# Edits to a minibinder against Vibrio flavodoxin

Target, flavodoxin from an unclassified Vibrio: MISKIELVEKKHRWLLAQVDVDFPTPESILGRDLYIEREKSTQYRELASLNTEHQIESVLDEVYLVDFHRLTIMFAQLQSKFWLETKEQNHVLEFFAQIVLSESHDLYVGFKSTHAIICGIATRSNQELLISDLISEDANPIAIDHFINSIVKRYVKQESISKVIVPIA

Starting binder, 85 residues: MTKEEETVLRIASEIADIRNGYIELLKGDEFLQEVLARAIAHNLQNYSKSVINKLIDILEKMAEEEPDPEIKDFIRYLIEVLRAR

The two are predicted to dock like this:
């Protein structure tokens, strides 16, 4: 069941439109369909505290904003791991690889050593922040918390963020 | 130099930069290389045929001069995808 939260709908519309082009690859359309099915079962909540000063175990070495094609492929590979079958992974990979970056939607990848282990999307509007599409390689809740906190810190320092929305684990 | 020619050279330079990072991340993985090429072509869909054709001319020269056969094949695949649009 898709959330009715306005910021989630903004992210959804933006992401689904990435392959609304004259010549989409068939794989990207099939990948979009798979993404839509995943989103039907995703629920969201407001983060209880914006306190970013909490001491968090150092699970991630780096959290990068995706700014060019190489990191977009890594993001897409991580997203594809949600699906178990290779054909589905390949379709989703095609879909996410075709994201065109924009000002209101940022892609993030978290690294341990040289290995990308977590990714997600940050969507901003009207002093609100959505962190969505969180995929962690091993579903480690400490890594997920570290990743969310790192992203929140970036926007709180630069903007007046009053609300953060995250998916329910 | 015209604005169109500046645009074509900028795009070609960005593709060359992808080549440099490519050695470290995607080398040996033909499937991911093809996904990348289709993603690049997707990002270029809003440019005119004139821009795309001039870009293809530069990419053909890049492929001829490329000593690494895997990278040469990548560039040729990208050209193929761009022509199919």
């Amino acid at each position: 069941m898709i959330s009715k939260i306005e910021l989630v709908e903004k992210k959804h519309r933006w992401l689904l439109a990435q392959v609304d082009v004259d010549f989409p690859t068939p794989e990207s359309i099939l990948g979009r369909d798979l993404y839509i099915e995943r989103e039907k079962s995703t629920q969201y909540r407001e983060l209880a505290s914006l306190n970013t000063e909490h001491q968090i175990e150092s699970v991630l070495d780096e959290v990068y904003l995706v700014d060019f094609h190489r990191l977009t492929i890594m993001f897409a590979q991580l997203q594809s791991k949600f699906w178990l079958e290779t054909k589905e992974q390949n379709h989703v990979l095609e879909f996410f690889a075709q994201i065109v970056l924009s000002e209101s939607h940022d892609l993030y990848v978290g690294f341990k050593s040289t290995h990308a282990i977590i990714c997600g999307i940050a969507t901003r509007s009207n002093q609100e922040l959505l962190i969505s599409d969180l995929i962690s390689e091993d579903a480690n809740p400490i890594a997920i918390d570290h990743f969310i906190n790192s992203i929140v810190k970036r926007y709180v320092k630069q903007e007046s963020i009053s609300k953060v929305i995250v998916p329910i684990a | 130099m015209t604005k169109e020619e500046e645009t074509v050279l900028r795009i070609a330079s960005e593709i060359a930069d992808i080549r440099n990072g490519y050695i470290e991340l995607l080398k040996g993985d033909e499937f991911l290389q093809e996904v990348l090429a289709r993603a690049i072509a997707h990002n270029l869909q809003n440019y005119s045929k004139s821009v795309i054709n001039k870009l293809i001319d530069i990419l053909e020269k890049m492929a001829e001069e490329e000593p690494d056969p895997e990278i040469k094949d990548f560039i040729r695949y990208l050209i193929e995808v761009l022509r199919a649009r």

The site on the target included helical residues His69, Arg70, Ile73, Gln77, Asn90, Leu93, Glu94 and Ala97, along with loop residues such as Val21. The binder met it with helix 1, helix 2 and adjoining loops. All structures and outcomes here were computed predictions, not laboratory measurements. Each round edited the working design, meaning the best binder up to that point.

1. The binder received aspartate in place of Tyr22, a loop residue that grazed target Arg70, and glutamate in place of Asn43, which lay against target His69 from helix 2. The substitutions enhanced predicted affinity and entered the working design. Asp22 made a backbone hydrogen bond to target Arg70, while Glu43 hydrogen-bonded to target His69 and touched target Val100. That histidine also exchanged its contact with binder Ile18 for packing with binder Ile11 and a hydrogen bond with binder Glu14. Better polar pairing may explain the gain, though neither edit was tested alone.

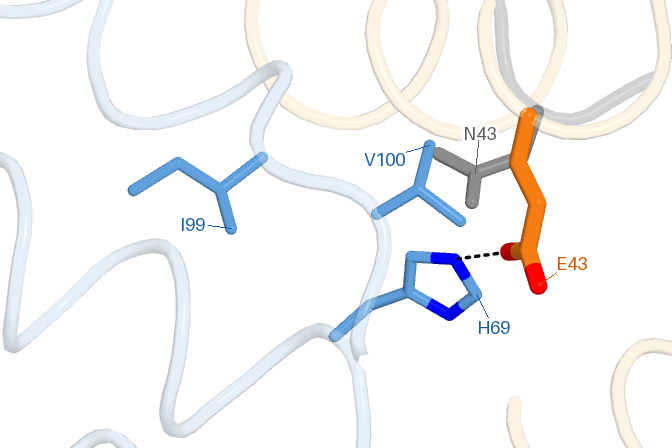
Glutamate (orange) in place of Asn43 (gray), with target His69, Ile99 and Val100 in blue. These views use one predicted model apiece and draw its polar contacts as dashes; only those that persist from model to model count as bonds in the text.

2. The loop took glutamate in place of Asp22 and glycine in place of Leu26, and helix 2 took histidine in place of Phe31. Asp22 had bonded to target Arg70, Leu26 had brushed target Ile73, and Phe31 had rested on target Asn90 and Leu93. The complex was predicted to bind more tightly, and all three edits were kept. Glu22 had no lasting contact, Gly26 skimmed target Arg70, and His31 retained only target Asn90. Binder Ile23 now lay against target Phe68 and Arg70, and binder Glu24 took over the backbone bond, suggesting that the loop had settled more favorably.

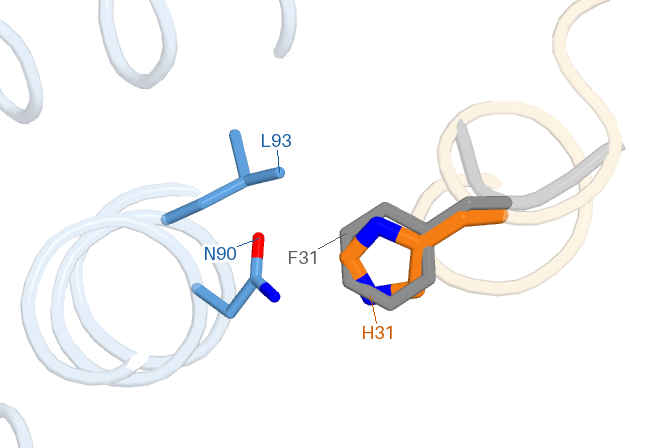
Histidine in place of Phe31, with target Asn90 and Leu93.

3. Helix 1 took phenylalanine in place of Arg10 and leucine in place of Glu14, and helix 2 took phenylalanine in place of Ile40. All three had touched target His69, Arg10 only faintly; Glu14 had hydrogen-bonded to it and also met target Phe68. Predicted affinity came out far behind that of the working design. No reliable bound arrangement emerged, perhaps because the edits crowded the histidine while removing a polar partner.

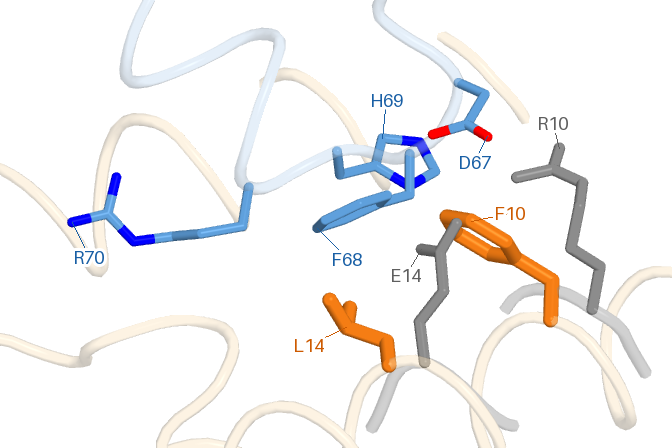
Leucine in place of Glu14 and phenylalanine in place of Arg10, overlaid on the earlier pose, with target Asp67, Phe68, His69 and Arg70.

4. The edits were leucine in place of Ile11 in helix 1, with glutamine in place of Leu32 and isoleucine in place of Leu36 in helix 2. Ile11 had contacted target His69; Leu32, target Ile73, Gln77 and Leu93; and Leu36, target His69 and Ile73. The binder's modelled hold was much weaker, and the edits were dropped. Its position on the target became uncertain. Altered shape and added polarity may have spoiled a close hydrophobic fit.

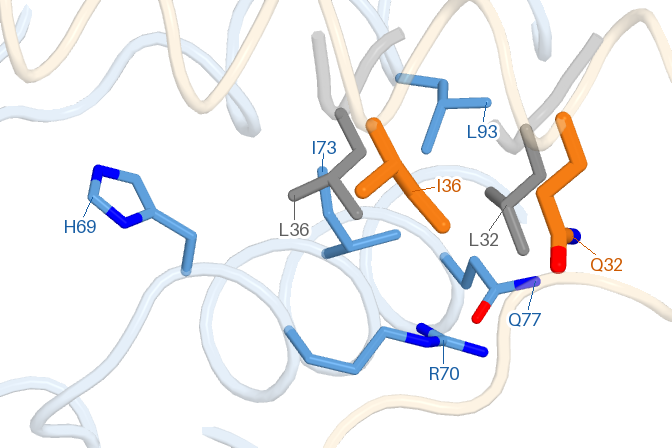
Glutamine in place of Leu32 and isoleucine in place of Leu36, overlaid on the earlier pose, with target His69, Ile73, Gln77 and Leu93.

5. Helix 2 received histidine in place of Val35, which sat against target Leu93, and leucine in place of Arg38, which formed a salt bridge with target Glu94. The pair made for a far worse predicted binder. The variant could not be placed with confidence. Leucine cannot form that bridge, and histidine is larger and more polar than valine, so either edit could have contributed.

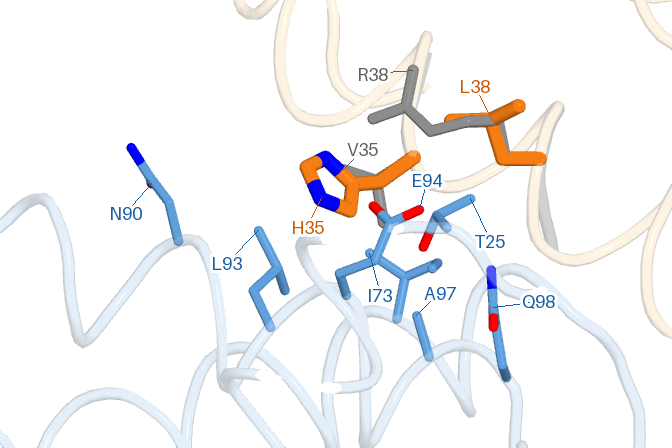
Histidine in place of Val35 and leucine in place of Arg38, overlaid on the earlier pose, with target residues including Leu93, Glu94 and Ala97.

6. The sole edit was glutamine in place of Glu14, the helix 1 residue that touched target Phe68 and hydrogen-bonded to target His69. Predicted binding worsened, so glutamate stayed. Gln14 kept only the contact with target Phe68, which binder Ile23 no longer reached. Because the two side chains are similar in size, the negative charge probably helped to engage the histidine.

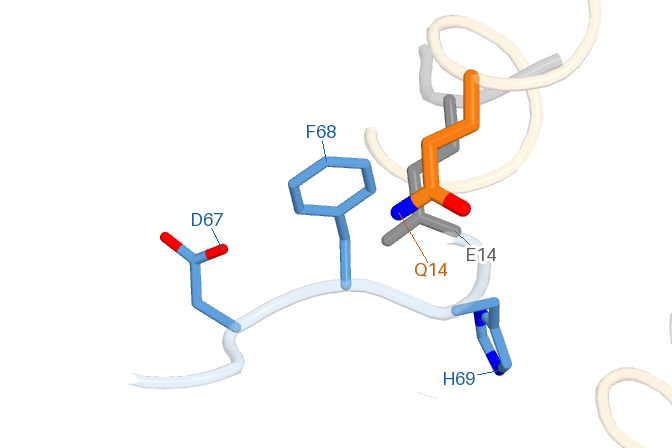
Glutamine in place of Glu14, with target Asp67, Phe68 and His69.

7. This round put tyrosine in place of Ile11, which met target His69, and made two loop edits: leucine in place of Ile23, which lay on target Phe68 and Arg70, and aspartate in place of Gly26, which grazed that arginine. The substitutions reduced predicted affinity and were set aside. Tyr11 still met target His69 and Asp26 gained a salt bridge with target Arg70, but Leu23 made no stable contact. The lost loop packing may have outweighed the new charge pair.

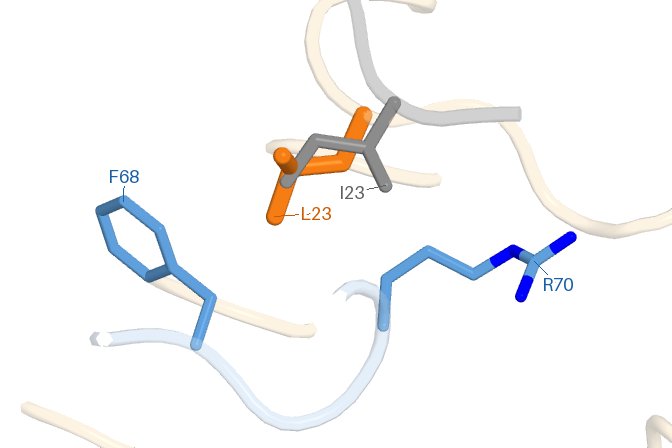
Leucine in place of Ile23, with target Phe68 and Arg70.

8. Helix 2 took phenylalanine in place of Val35, which rested on target Leu93. The complex was predicted to bind far less tightly than with the working design. No dependable binding geometry was found. Since phenylalanine is also hydrophobic, the likely problem was fitting its ring into a space suited to valine.

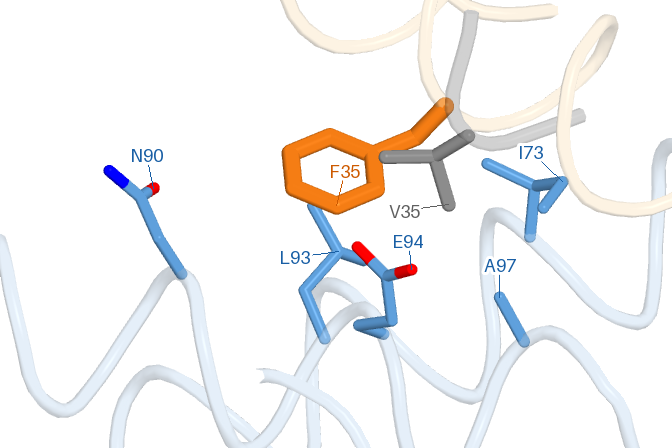
Phenylalanine in place of Val35, with target Ile73, Asn90, Leu93, Glu94 and Ala97.

9. The edit was tyrosine in place of Leu32, which nestled among target Ile73, Gln77 and Leu93 from helix 2. Set against the working design, computed affinity came out far behind. The complex was too uncertain to show contacts. A rigid ring with a polar tip probably could not reproduce leucine's fit between the target's helices.

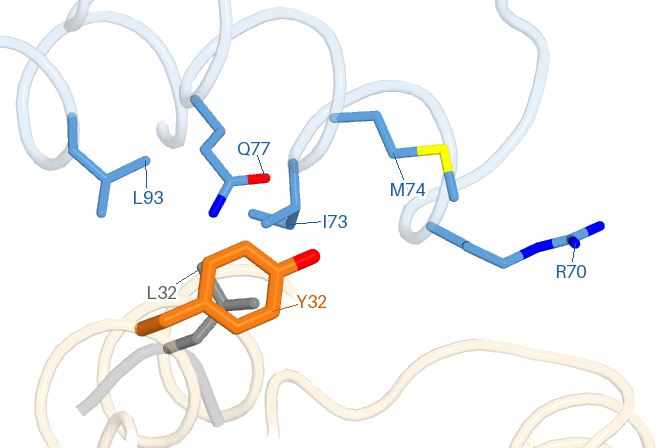
Tyrosine in place of Leu32, with target Ile73, Met74, Gln77 and Leu93.

10. Helix 2 received lysine in place of Leu36, which leaned on target His69 and Ile73. The binder's predicted hold was much weaker, and leucine was retained. Lys36 touched only target Ile73. Binder Ile11 lost its packing and binder Glu14 its hydrogen bond with target His69, while binder Ile23 left target Phe68. A flexible, positively charged side chain seemingly failed to support the packing around the histidine.

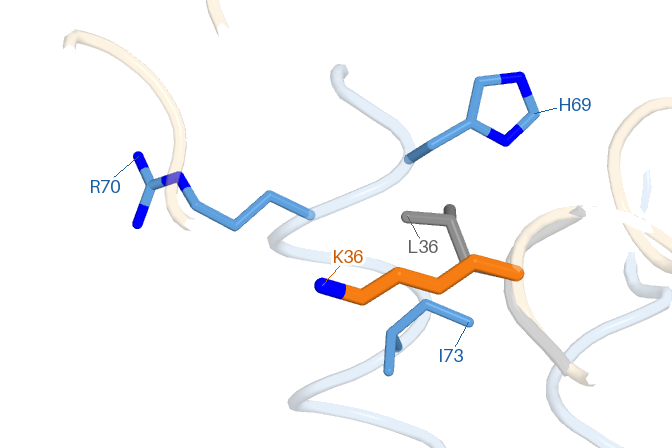
Lysine in place of Leu36, with target His69, Arg70 and Ile73.

11. The binder took threonine in place of His42 in helix 2 and leucine in place of Gln45 in the following loop. Both had touched target Val21; His42 had also lain against target Gln98 and hydrogen-bonded to the target backbone at Gln18 and Gln98. Modelled binding worsened sharply, and neither edit was kept. No convincing complex formed. Threonine may have been too short to make those bonds, although its effect was not separated from leucine's.

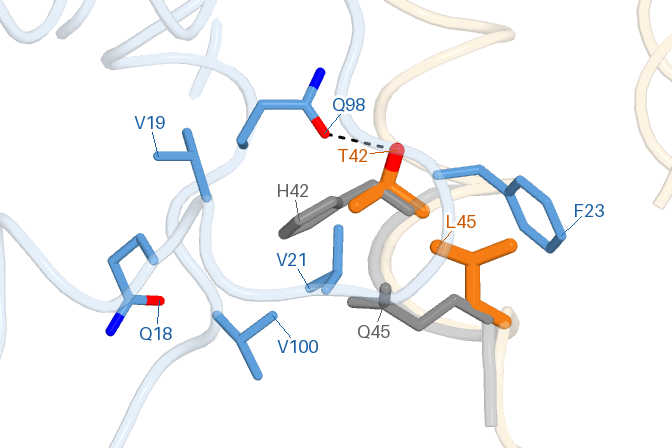
Threonine in place of His42 and leucine in place of Gln45, with target Gln18, Val21, Phe23 and Gln98.

12. Helix 2 took phenylalanine in place of Leu32 and alanine in place of Leu36. Together the leucines had covered target His69, Ile73, Gln77 and Leu93. The edits made for a much worse binder in the prediction, with no trustworthy placement on the target. Extra bulk at one position probably could not compensate for a gap one helical turn away.

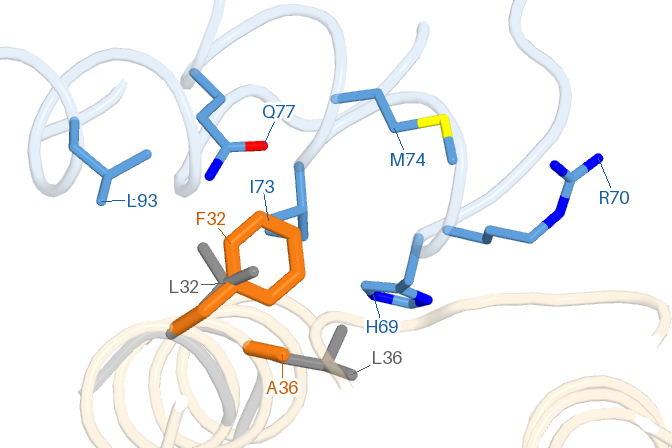
Phenylalanine in place of Leu32 and alanine in place of Leu36, with target His69, Ile73, Gln77 and Leu93.

13. The edit was lysine in place of Glu34, a helix 2 residue without persistent target contact. The substitution enhanced predicted affinity and joined the working design. Lys34 had no persistent contact either, so the contacts did not explain the gain. A longer-range electrostatic effect was one possibility.

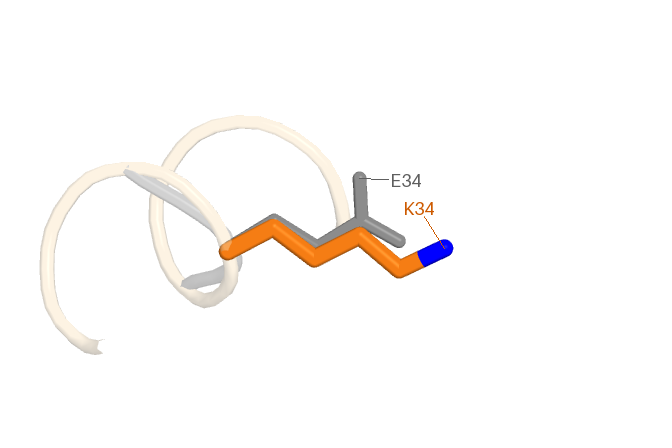
Lysine in place of Glu34, with no target residue near enough to draw.

14. This round combined glutamine in place of Glu14 with valine in place of Glu43. Both glutamates had hydrogen-bonded to target His69, with Glu14 also touching target Phe68 and Glu43 target Val100. The complex was expected to bind far less tightly than with the working design. Gln14 kept only target Phe68, and Val43 merely rested against target His69. Binder Glu24 and Leu36 also lost their contacts with target Arg70. The drop was larger than in round 6, suggesting that Glu43 mattered too, though the working design had since gained Lys34.

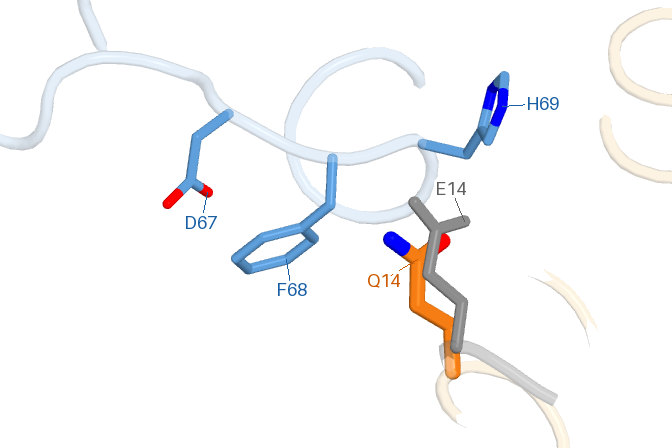
Glutamine in place of Glu14 in the paired variant, with target Asp67, Phe68 and His69.

15. The loop took methionine in place of Leu25, which brushed target Arg70. Helix 2 took tryptophan in place of Leu32 and glycine in place of Val35, residues that together had covered target Ile73, Gln77 and Leu93. Predicted affinity came out far behind that of the working design, and the binding mode was unresolved. Tryptophan may have crowded the site, while glycine could have removed packing and loosened the helix.

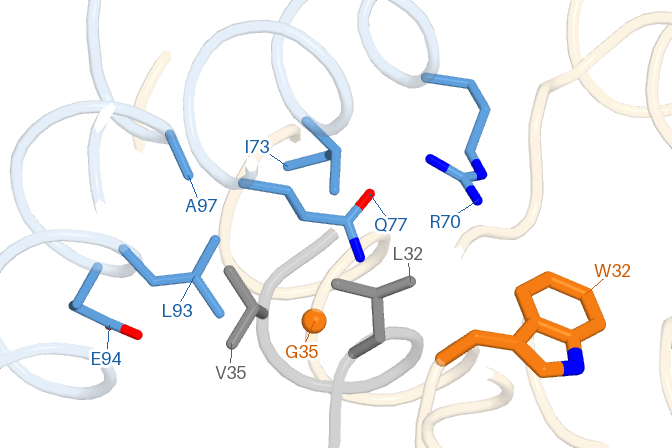
Tryptophan in place of Leu32 and glycine in place of Val35, overlaid on the earlier pose, with target Ile73, Gln77, Leu93 and Ala97.

The best design was that of round 13, predicted to bind far better than the start. It carried glutamate in place of Tyr22, glycine in place of Leu26, histidine in place of Phe31, lysine in place of Glu34 and glutamate in place of Asn43.

Final binder: MTKEEETVLRIASEIADIRNGEIELGKGDEHLQKVLARAIAHELQNYSKSVINKLIDILEKMAEEEPDPEIKDFIRYLIEVLRAR

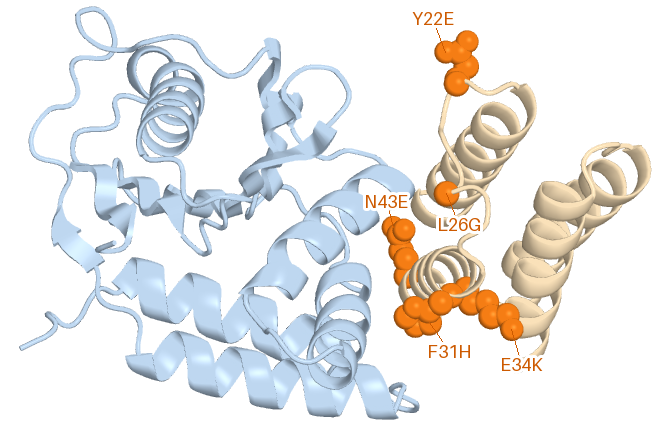
The whole final complex, with the target pale blue, the binder pale orange and side chains that differ from the start as orange spheres.

The predictions favored a binder that surrounded target His69 with acidic hydrogen-bond partners at positions 14 and 43, supported by aliphatic Ile11, Leu36 and Ile40. Over target Ile73 and Leu93, they favored the binder's Leu32, Val35 and Leu36. Binder Ile23 covered target Phe68 and Arg70, binder Arg38 paired with target Glu94, and binder His42 and Gln45 bonded to the target backbone, although these four were only edited alongside other residues. Lysine was preferred to glutamate at binder position 34, away from direct contact. The clearest things to avoid, each shown by a single edit, were an aromatic ring at position 32 or 35, lysine at 36 and loss of the acid at 14.